User: The target is bacterial 4a-hydroxytetrahydrobiopterin dehydratase: MARNTKALSDSQIKKLAPTWRVKKKQLYKKFIFSNFSDALGFIVQIGVEAERLDHHPTIHNTYNKVEIYLSTHSINGLSTLDIKLADNIDNI

The starting nanobody is: QVQLQESGGGLVQPGGSLRLSCAASGFTFSKYMMSWVRQAPGEGREWVSSINYNGRWKYYADSVKGRFTIARDNVKNTLYLLMDSLKSDDTAVYYCARLNTLLLTWSWGQGTQVTVSS

Modelled complex:
């Protein structure tokens, strides 16, 4: 399953991932949790989804805050893999 | 085949309320993020709100935040949009929508008309 690495425009991204922000050629979303344990649990679940897709995000975590950045380095932009990972993360 | 059937639209005065419903079939509803989009006359479709599969995460466009509430009932396979404090700018056809990430396409129903006028 090679995949799903077709390049997407900002317009396509906004239509396909409306809950995410486009920020410097990356998809970005911030999640806030009740405590650090819940934030870490969320990050572990992202790891499962990223390994399943063989497509990995940048994750910044401070206490109960998790910020997620998605991009596809091989095309220096955003692809169908970023949409799929974004949707999987939204359904954690 | 994914089937989505919206209902609950109507004519309402500014400041009024409506509850939209969407009956879903042809897929495992409880496994998917669901969305509402709307289309005003002469305009493109505008994303309104989304809710993840279990209802933990709810998202709203800035234009509706604080006035609209998205909800789902995974037993009845039904998506809802509770609309309060309606304004004339909310006049549109409202569509229930699901993203198919394999095809990168949206599925939606035929829509339900909401008209806000005095």
């Amino acid at each position: 399953m090679a995949r799903n690495t077709k390049a997407l425009s900002d317009s396509q991204i906004k239509k396909l991932a409306p809950t995410w922000r486009v920020k410097k050629k990356q998809l970005y979303k911030k999640f806030i949790f009740s405590n650090f344990s819940d934030a870490l649990g969320f990050i572990v679940q992202i790891g499962v989804e990223a390994e399943r897709l063989d497509h990995h995000p940048t994750i910044h975590n401070t206490y109960n805050k998790v910020e997620i950045y998605l991009s596809t380095h091989s095309i220096n932009g955003l692809s169908t893999l970023d949409i799929k990972l974004a949707d999987n993360i939204d359904n954690i | 085949q994914v089937q989505l059937q919206e209902s609950g639209g109507g004519l309402v005065q500014p400041g009024g309320s409506l509850r939209l419903s969407c009956a879903a079939s042809g897929f495992t509803f409880s496994k998917y993020m669901m969305s509402w989009v709307r289309q005003a006359p002469g305009e493109g479709r505008e994303w309104v709100s989304s809710i993840n599969y279990n209802g933990r995460w709810k998202y709203y466009a800035d234009s509706v935040k604080g006035r609209f509430t998205i909800a789902r009932d995974n037993v009845k396979n039904t998506l809802y949009l509770l609309m309060d404090s309606l304004k004339s700018d909310d006049t549109a056809v409202y569509y229930c929508a699901r993203l198919n990430t394999l095809l990168l396409t949206w599925s939606w129903g035929q829509g339900t008309q909401v008209t806000v006028s005095s």

Expert: All structures and effects on binding described here are computed by a prediction model, not measured in a laboratory.

User: The first trial changes the binder's CDR2 with Y53Q, R56E and W57F. On the target, Y53 contacts N91, R56 grazes F33, and W57 rests against F31 and F33. What happens?

Expert: The result is a large predicted loss, with no reliable binding pose. Reduced aromatic packing may contribute, but no single change can be blamed. The start remains the incumbent.

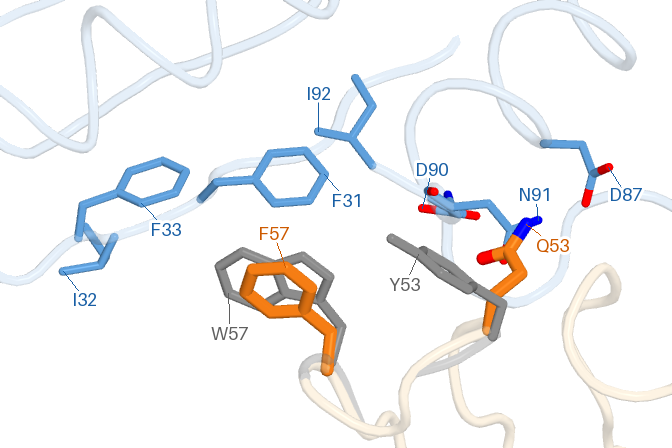
W57F and Y53Q near target F31, F33 and N91, with old side chains gray, new ones orange and target residues blue. Dashes in these pictures mark polar contacts in a single prediction; the description keeps to bonds found in a majority of the models.

User: What about Y59R in CDR2, where the tyrosine lies against target T19 and K29?

Expert: This variant is far less likely to bind, by the model, and has no clear placement. Target K29 may repel the added positive charge.

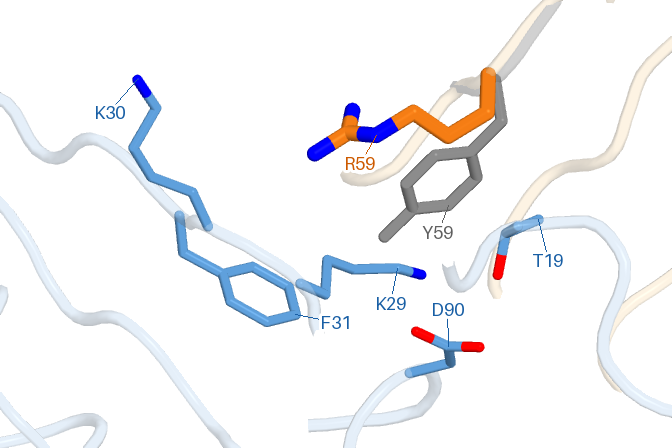
Y59R overlaid on the incumbent's pose, beside target T19 and K29.

User: CDR3's W106 touches target K15, L16 and P18 and hydrogen-bonds to the K15 backbone. How does W106D fare?

Expert: It is predicted to destabilize the complex severely, leaving the pose uncertain. A small, charged aspartate probably cannot cover this largely nonpolar patch.

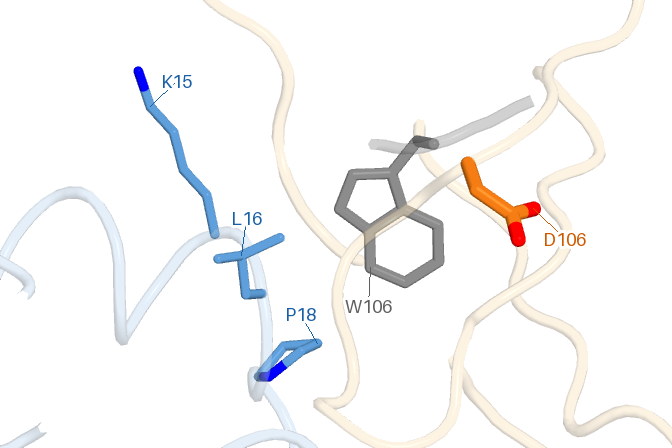
W106D overlaid near target K15, L16 and P18.

User: Binder N52 hydrogen-bonds to the target's D90 backbone, Y59 meets T19 and K29, and CDR3's T101 touches D87. What if N52K, Y59Q and T101Y are combined?

Expert: A much weaker binder is expected. No dependable pose emerges, and the effects of the three changes cannot be separated.

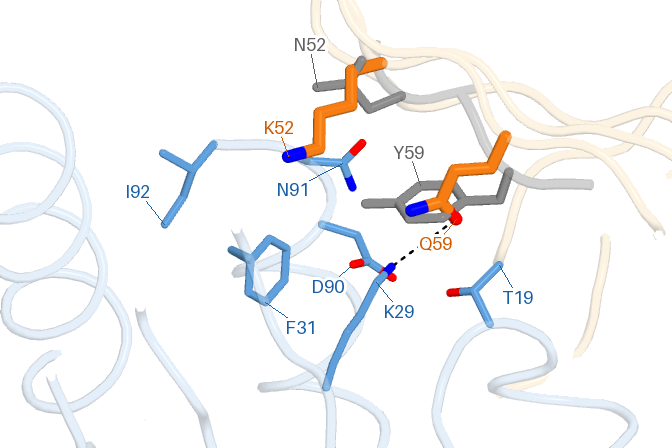
N52K and Y59Q near target T19, K29 and D90.

User: And L104W, at a CDR3 leucine that sits against target T80 and I83?

Expert: That brings a large predicted loss and an unresolved pose. Tryptophan is probably too bulky to fit against this helix.

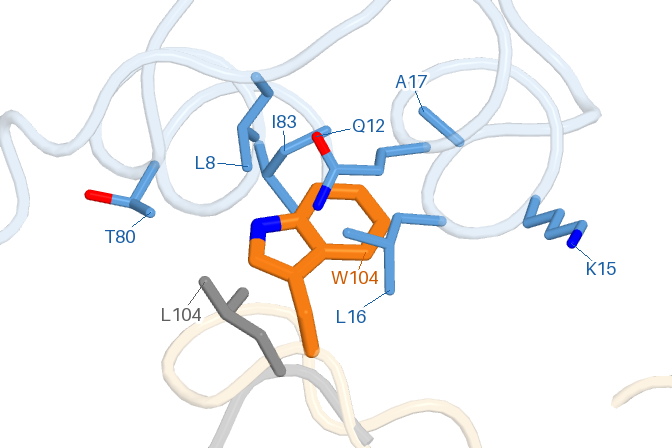
L104W overlaid near target L16, T80 and I83.

User: Binder Y53 leans on target N91 and bonds to it through its own backbone. What does Y53F do?

Expert: Predicted binding is essentially unchanged, so the incumbent stays. F53 keeps both interactions and also touches target I92, suggesting that the hydroxyl is dispensable.

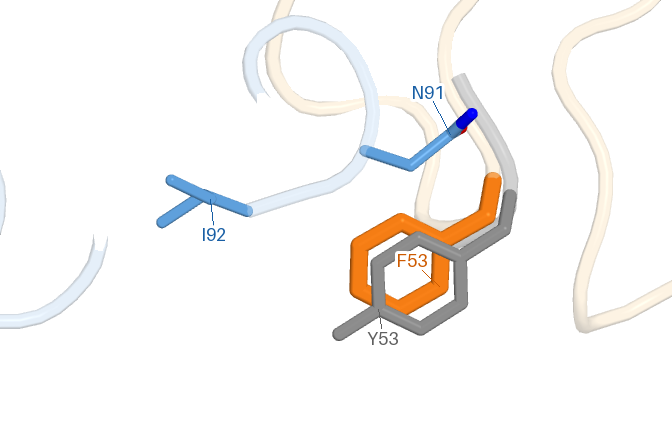
Y53F beside target N91 and I92.

User: How about Y53N, Y59A and W106E, replacing rings that meet target N91, T19 and K29, and the K15 patch, respectively?

Expert: By the model, binding is far less likely, and no pose is trustworthy. Losing several broad packing surfaces at once is a plausible cause.

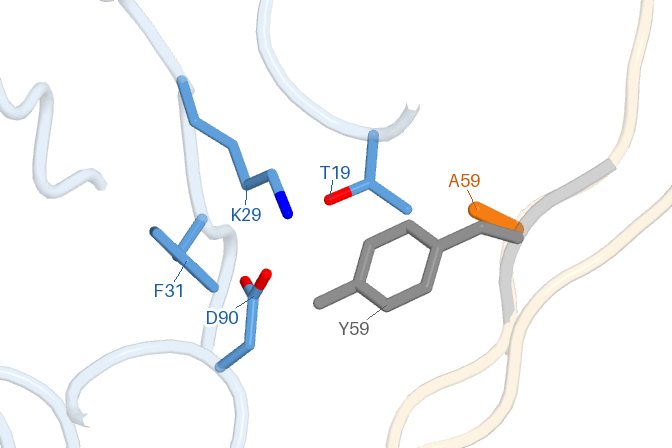
Y59A overlaid near target T19 and K29.

User: CDR3's L99 only brushes target L16 and I83. What comes of L99R?

Expert: It is a predicted gain, and this variant becomes the incumbent. R99 lies against target L16, hydrogen-bonds to its backbone and forms a salt bridge with D87. Binder T101 also gains contact with target K84 and a hydrogen bond to D87. Arginine's length and charge seem to engage polar partners that leucine cannot use.

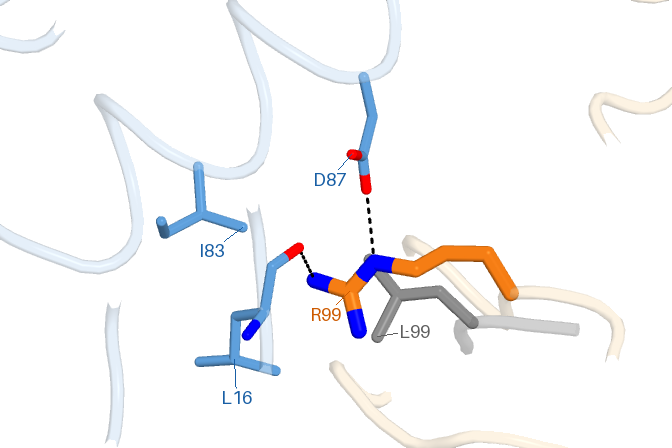
L99R among target L16, I83 and D87.

User: CDR1's M33 rests on target D90, while R99 engages target L16 and D87, and T101 meets K84 and D87. What about M33R, R99P and T101L together?

Expert: They are predicted to destabilize the complex greatly, with no settled pose. Proline cannot form the salt bridge, nor leucine a side-chain hydrogen bond, though each change's share is unknown.

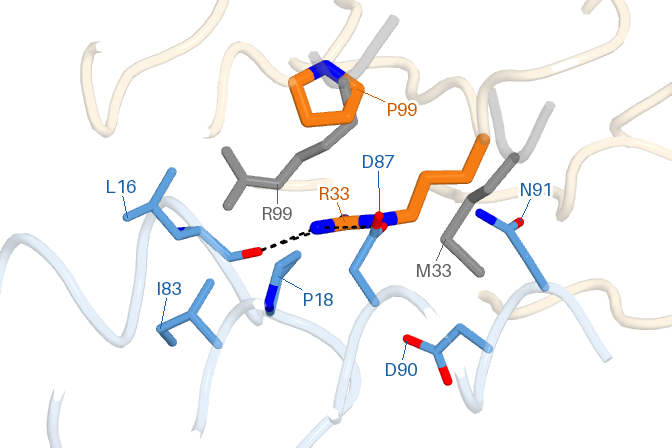
M33R and R99P near target L16, D87 and D90.

User: And M33K alone, replacing the methionine against target D90?

Expert: This is expected to be a far weaker binder, and its placement is uncertain. Despite the nearby acid, the position may need methionine's nonpolar packing more than a positive charge.

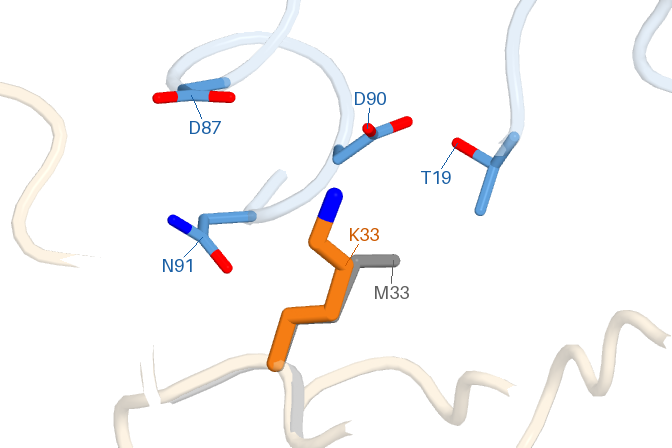
M33K overlaid near target D87, D90 and N91.

User: What follows from M33A, W57L and R99F? The old residues contact target D90, F31 and F33, and L16 and D87, respectively.

Expert: A large predicted loss follows, without a credible pose. Smaller packing surfaces and the missing salt bridge could both matter.

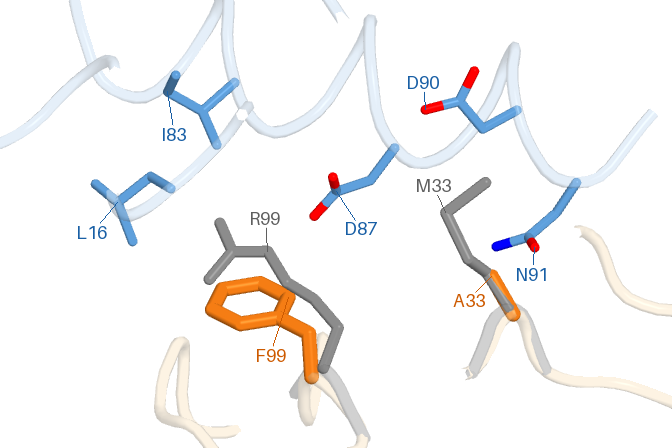
R99F and M33A overlaid near target L16, D87 and D90.

User: Binder Y59 now hydrogen-bonds to target K29 as well as touching it and T19. How does Y59D do?

Expert: It is much less likely to bind, by the model, which cannot place it reliably. Since both charges fare badly here, loss of the tyrosine ring explains more than repulsion does.

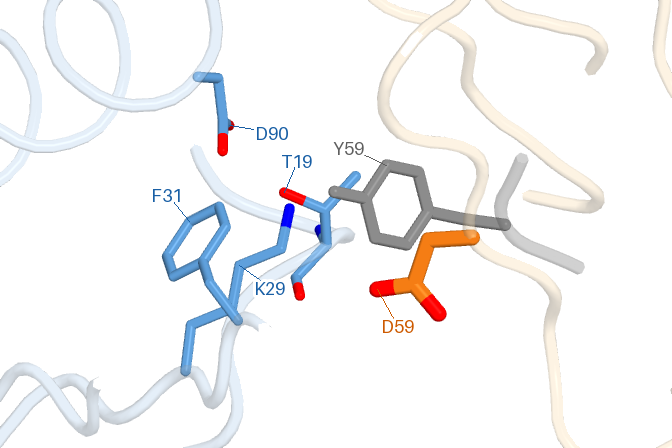
Y59D near target T19, K29 and D90.

User: What does M33H do at the contact with target D90?

Expert: The predicted loss is large. H33 hydrogen-bonds to target N91 but gives up the D90 packing, and binder T101 loses its K84 contact and D87 hydrogen bond. The rigid ring may unsettle the neighboring interface.

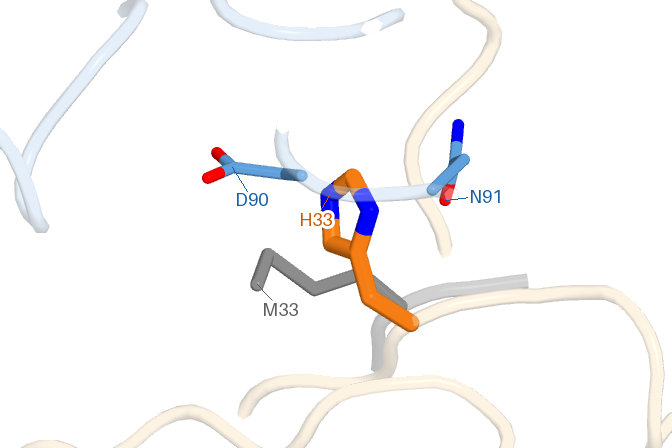
M33H beside target D90 and N91.

User: CDR2's S50 scarcely reaches target T19. What about S50R?

Expert: It is predicted to stabilize the complex and joins L99R in the incumbent. R50 presses against target T19 and forms salt bridges with D87 and D90, so charge pairing is the likely reason. Binder M33 shifts its packing from D90 to D87 and N91, and binder K31 gains a backbone hydrogen bond to N91.

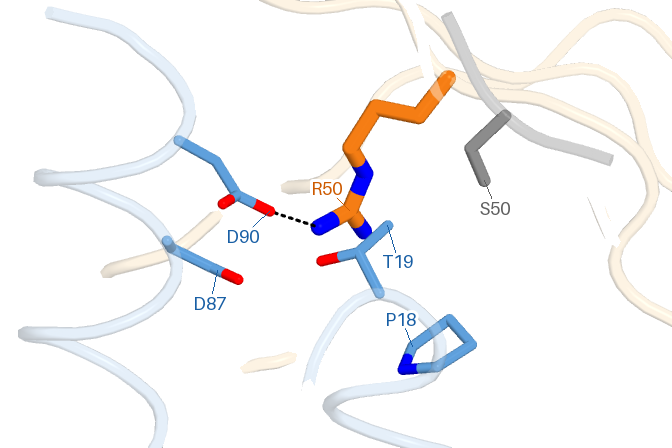
S50R near target T19, D87 and D90.

User: How do M33K, W57R and R99L fare? On the target, M33 touches D87 and N91, W57 covers F31 and F33, and R99 holds L16 and D87.

Expert: The variant is expected to bind far more weakly and lacks a convincing pose. M33K alone is already unfavorable and R99L undoes a predicted gain, so this says little about W57R.

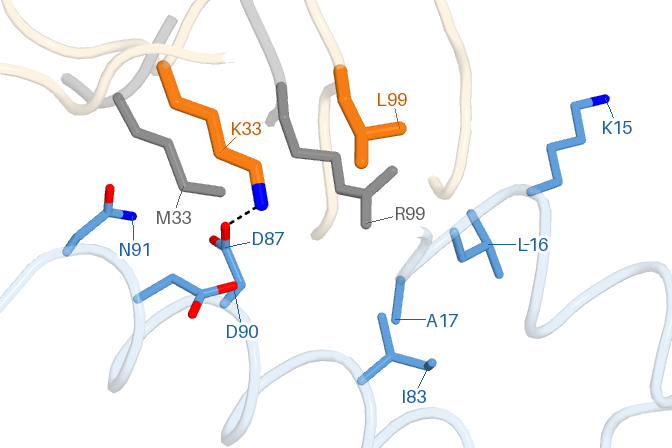
R99L and M33K near target L16, D87 and N91.

User: And R50S, W57R and L102D? R50 pairs with target D87 and D90, W57 covers target F31 and F33, and CDR3's L102 bonds through its backbone to target K84.

Expert: Together they give a predicted gain and a new incumbent. S50 makes no lasting contact, while R57 lies against target F33 and F42 and hydrogen-bonds to the I92 backbone. D102 keeps the backbone bond to K84. Binder M33 returns from D87 to D90, Y59 gains a hydrogen bond to the D90 backbone, and Y53 loses contact with I92.

Arginine may suit position 57 by combining packing with hydrogen bonding, and aspartate may complement K84's charge, but neither change is tested alone.

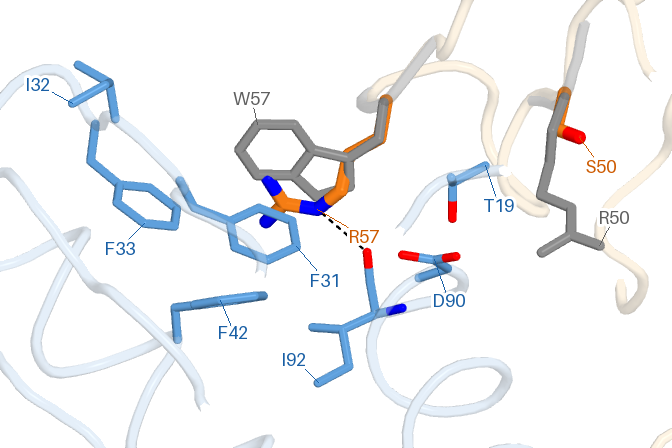
W57R and R50S near target T19, F33, F42 and I92.

User: With binder M33 now against target D90 and N91, what does M33S do?

Expert: A weaker binder is expected, so the incumbent stays. S33 makes a backbone hydrogen bond to N91 but seems too short to supply methionine's packing.

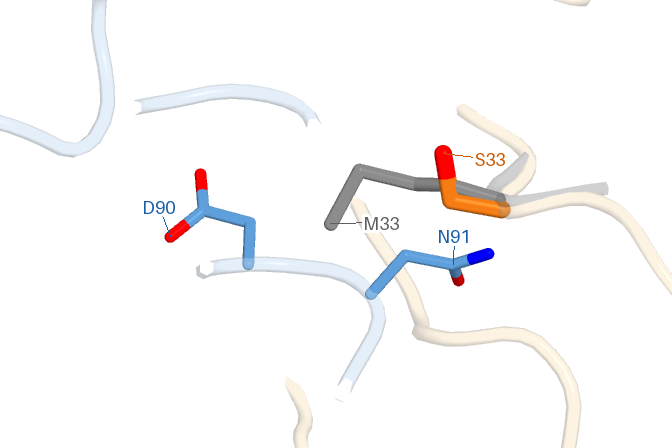
M33S beside target D90 and N91.

User: Which design ranks best overall?

Expert: The one carrying W57R, L99R and L102D, which by the model is far more likely to bind than the start: QVQLQESGGGLVQPGGSLRLSCAASGFTFSKYMMSWVRQAPGEGREWVSSINYNGRRKYYADSVKGRFTIARDNVKNTLYLLMDSLKSDDTAVYYCARRNTDLLTWSWGQGTQVTVSS

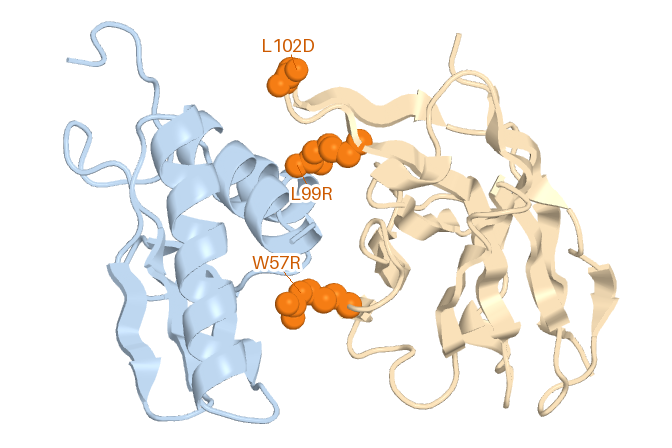
The final complex, with the target pale blue, the binder pale orange and side chains that differ from the start as orange spheres.

User: What does this target want from a binder?

Expert: The predictions favor arginine at binder position 99, reaching target D87 and the L16 backbone, with T101 also bonding to D87. They favor R57 against target F33 and F42 and D102 at target K84, as a combination with S50. Arginine at 50 helps separately, although the best design does without it.

For packing, they favor flexible methionine at 33 against target D90 and N91, tyrosine or phenylalanine at 53 on N91, tyrosine at 59 over T19 and K29, and leucine at 104 against T80 and I83. Tryptophan at 106 is much preferred to aspartate in the starting design, though it is not among the final design's main contacts.

The predictions argue against lysine, histidine or serine at 33, either charge at 59, and tryptophan's bulk at 104. In the single changes, charge helps where a barely engaged side chain gains a partner, and hurts where it replaces established packing.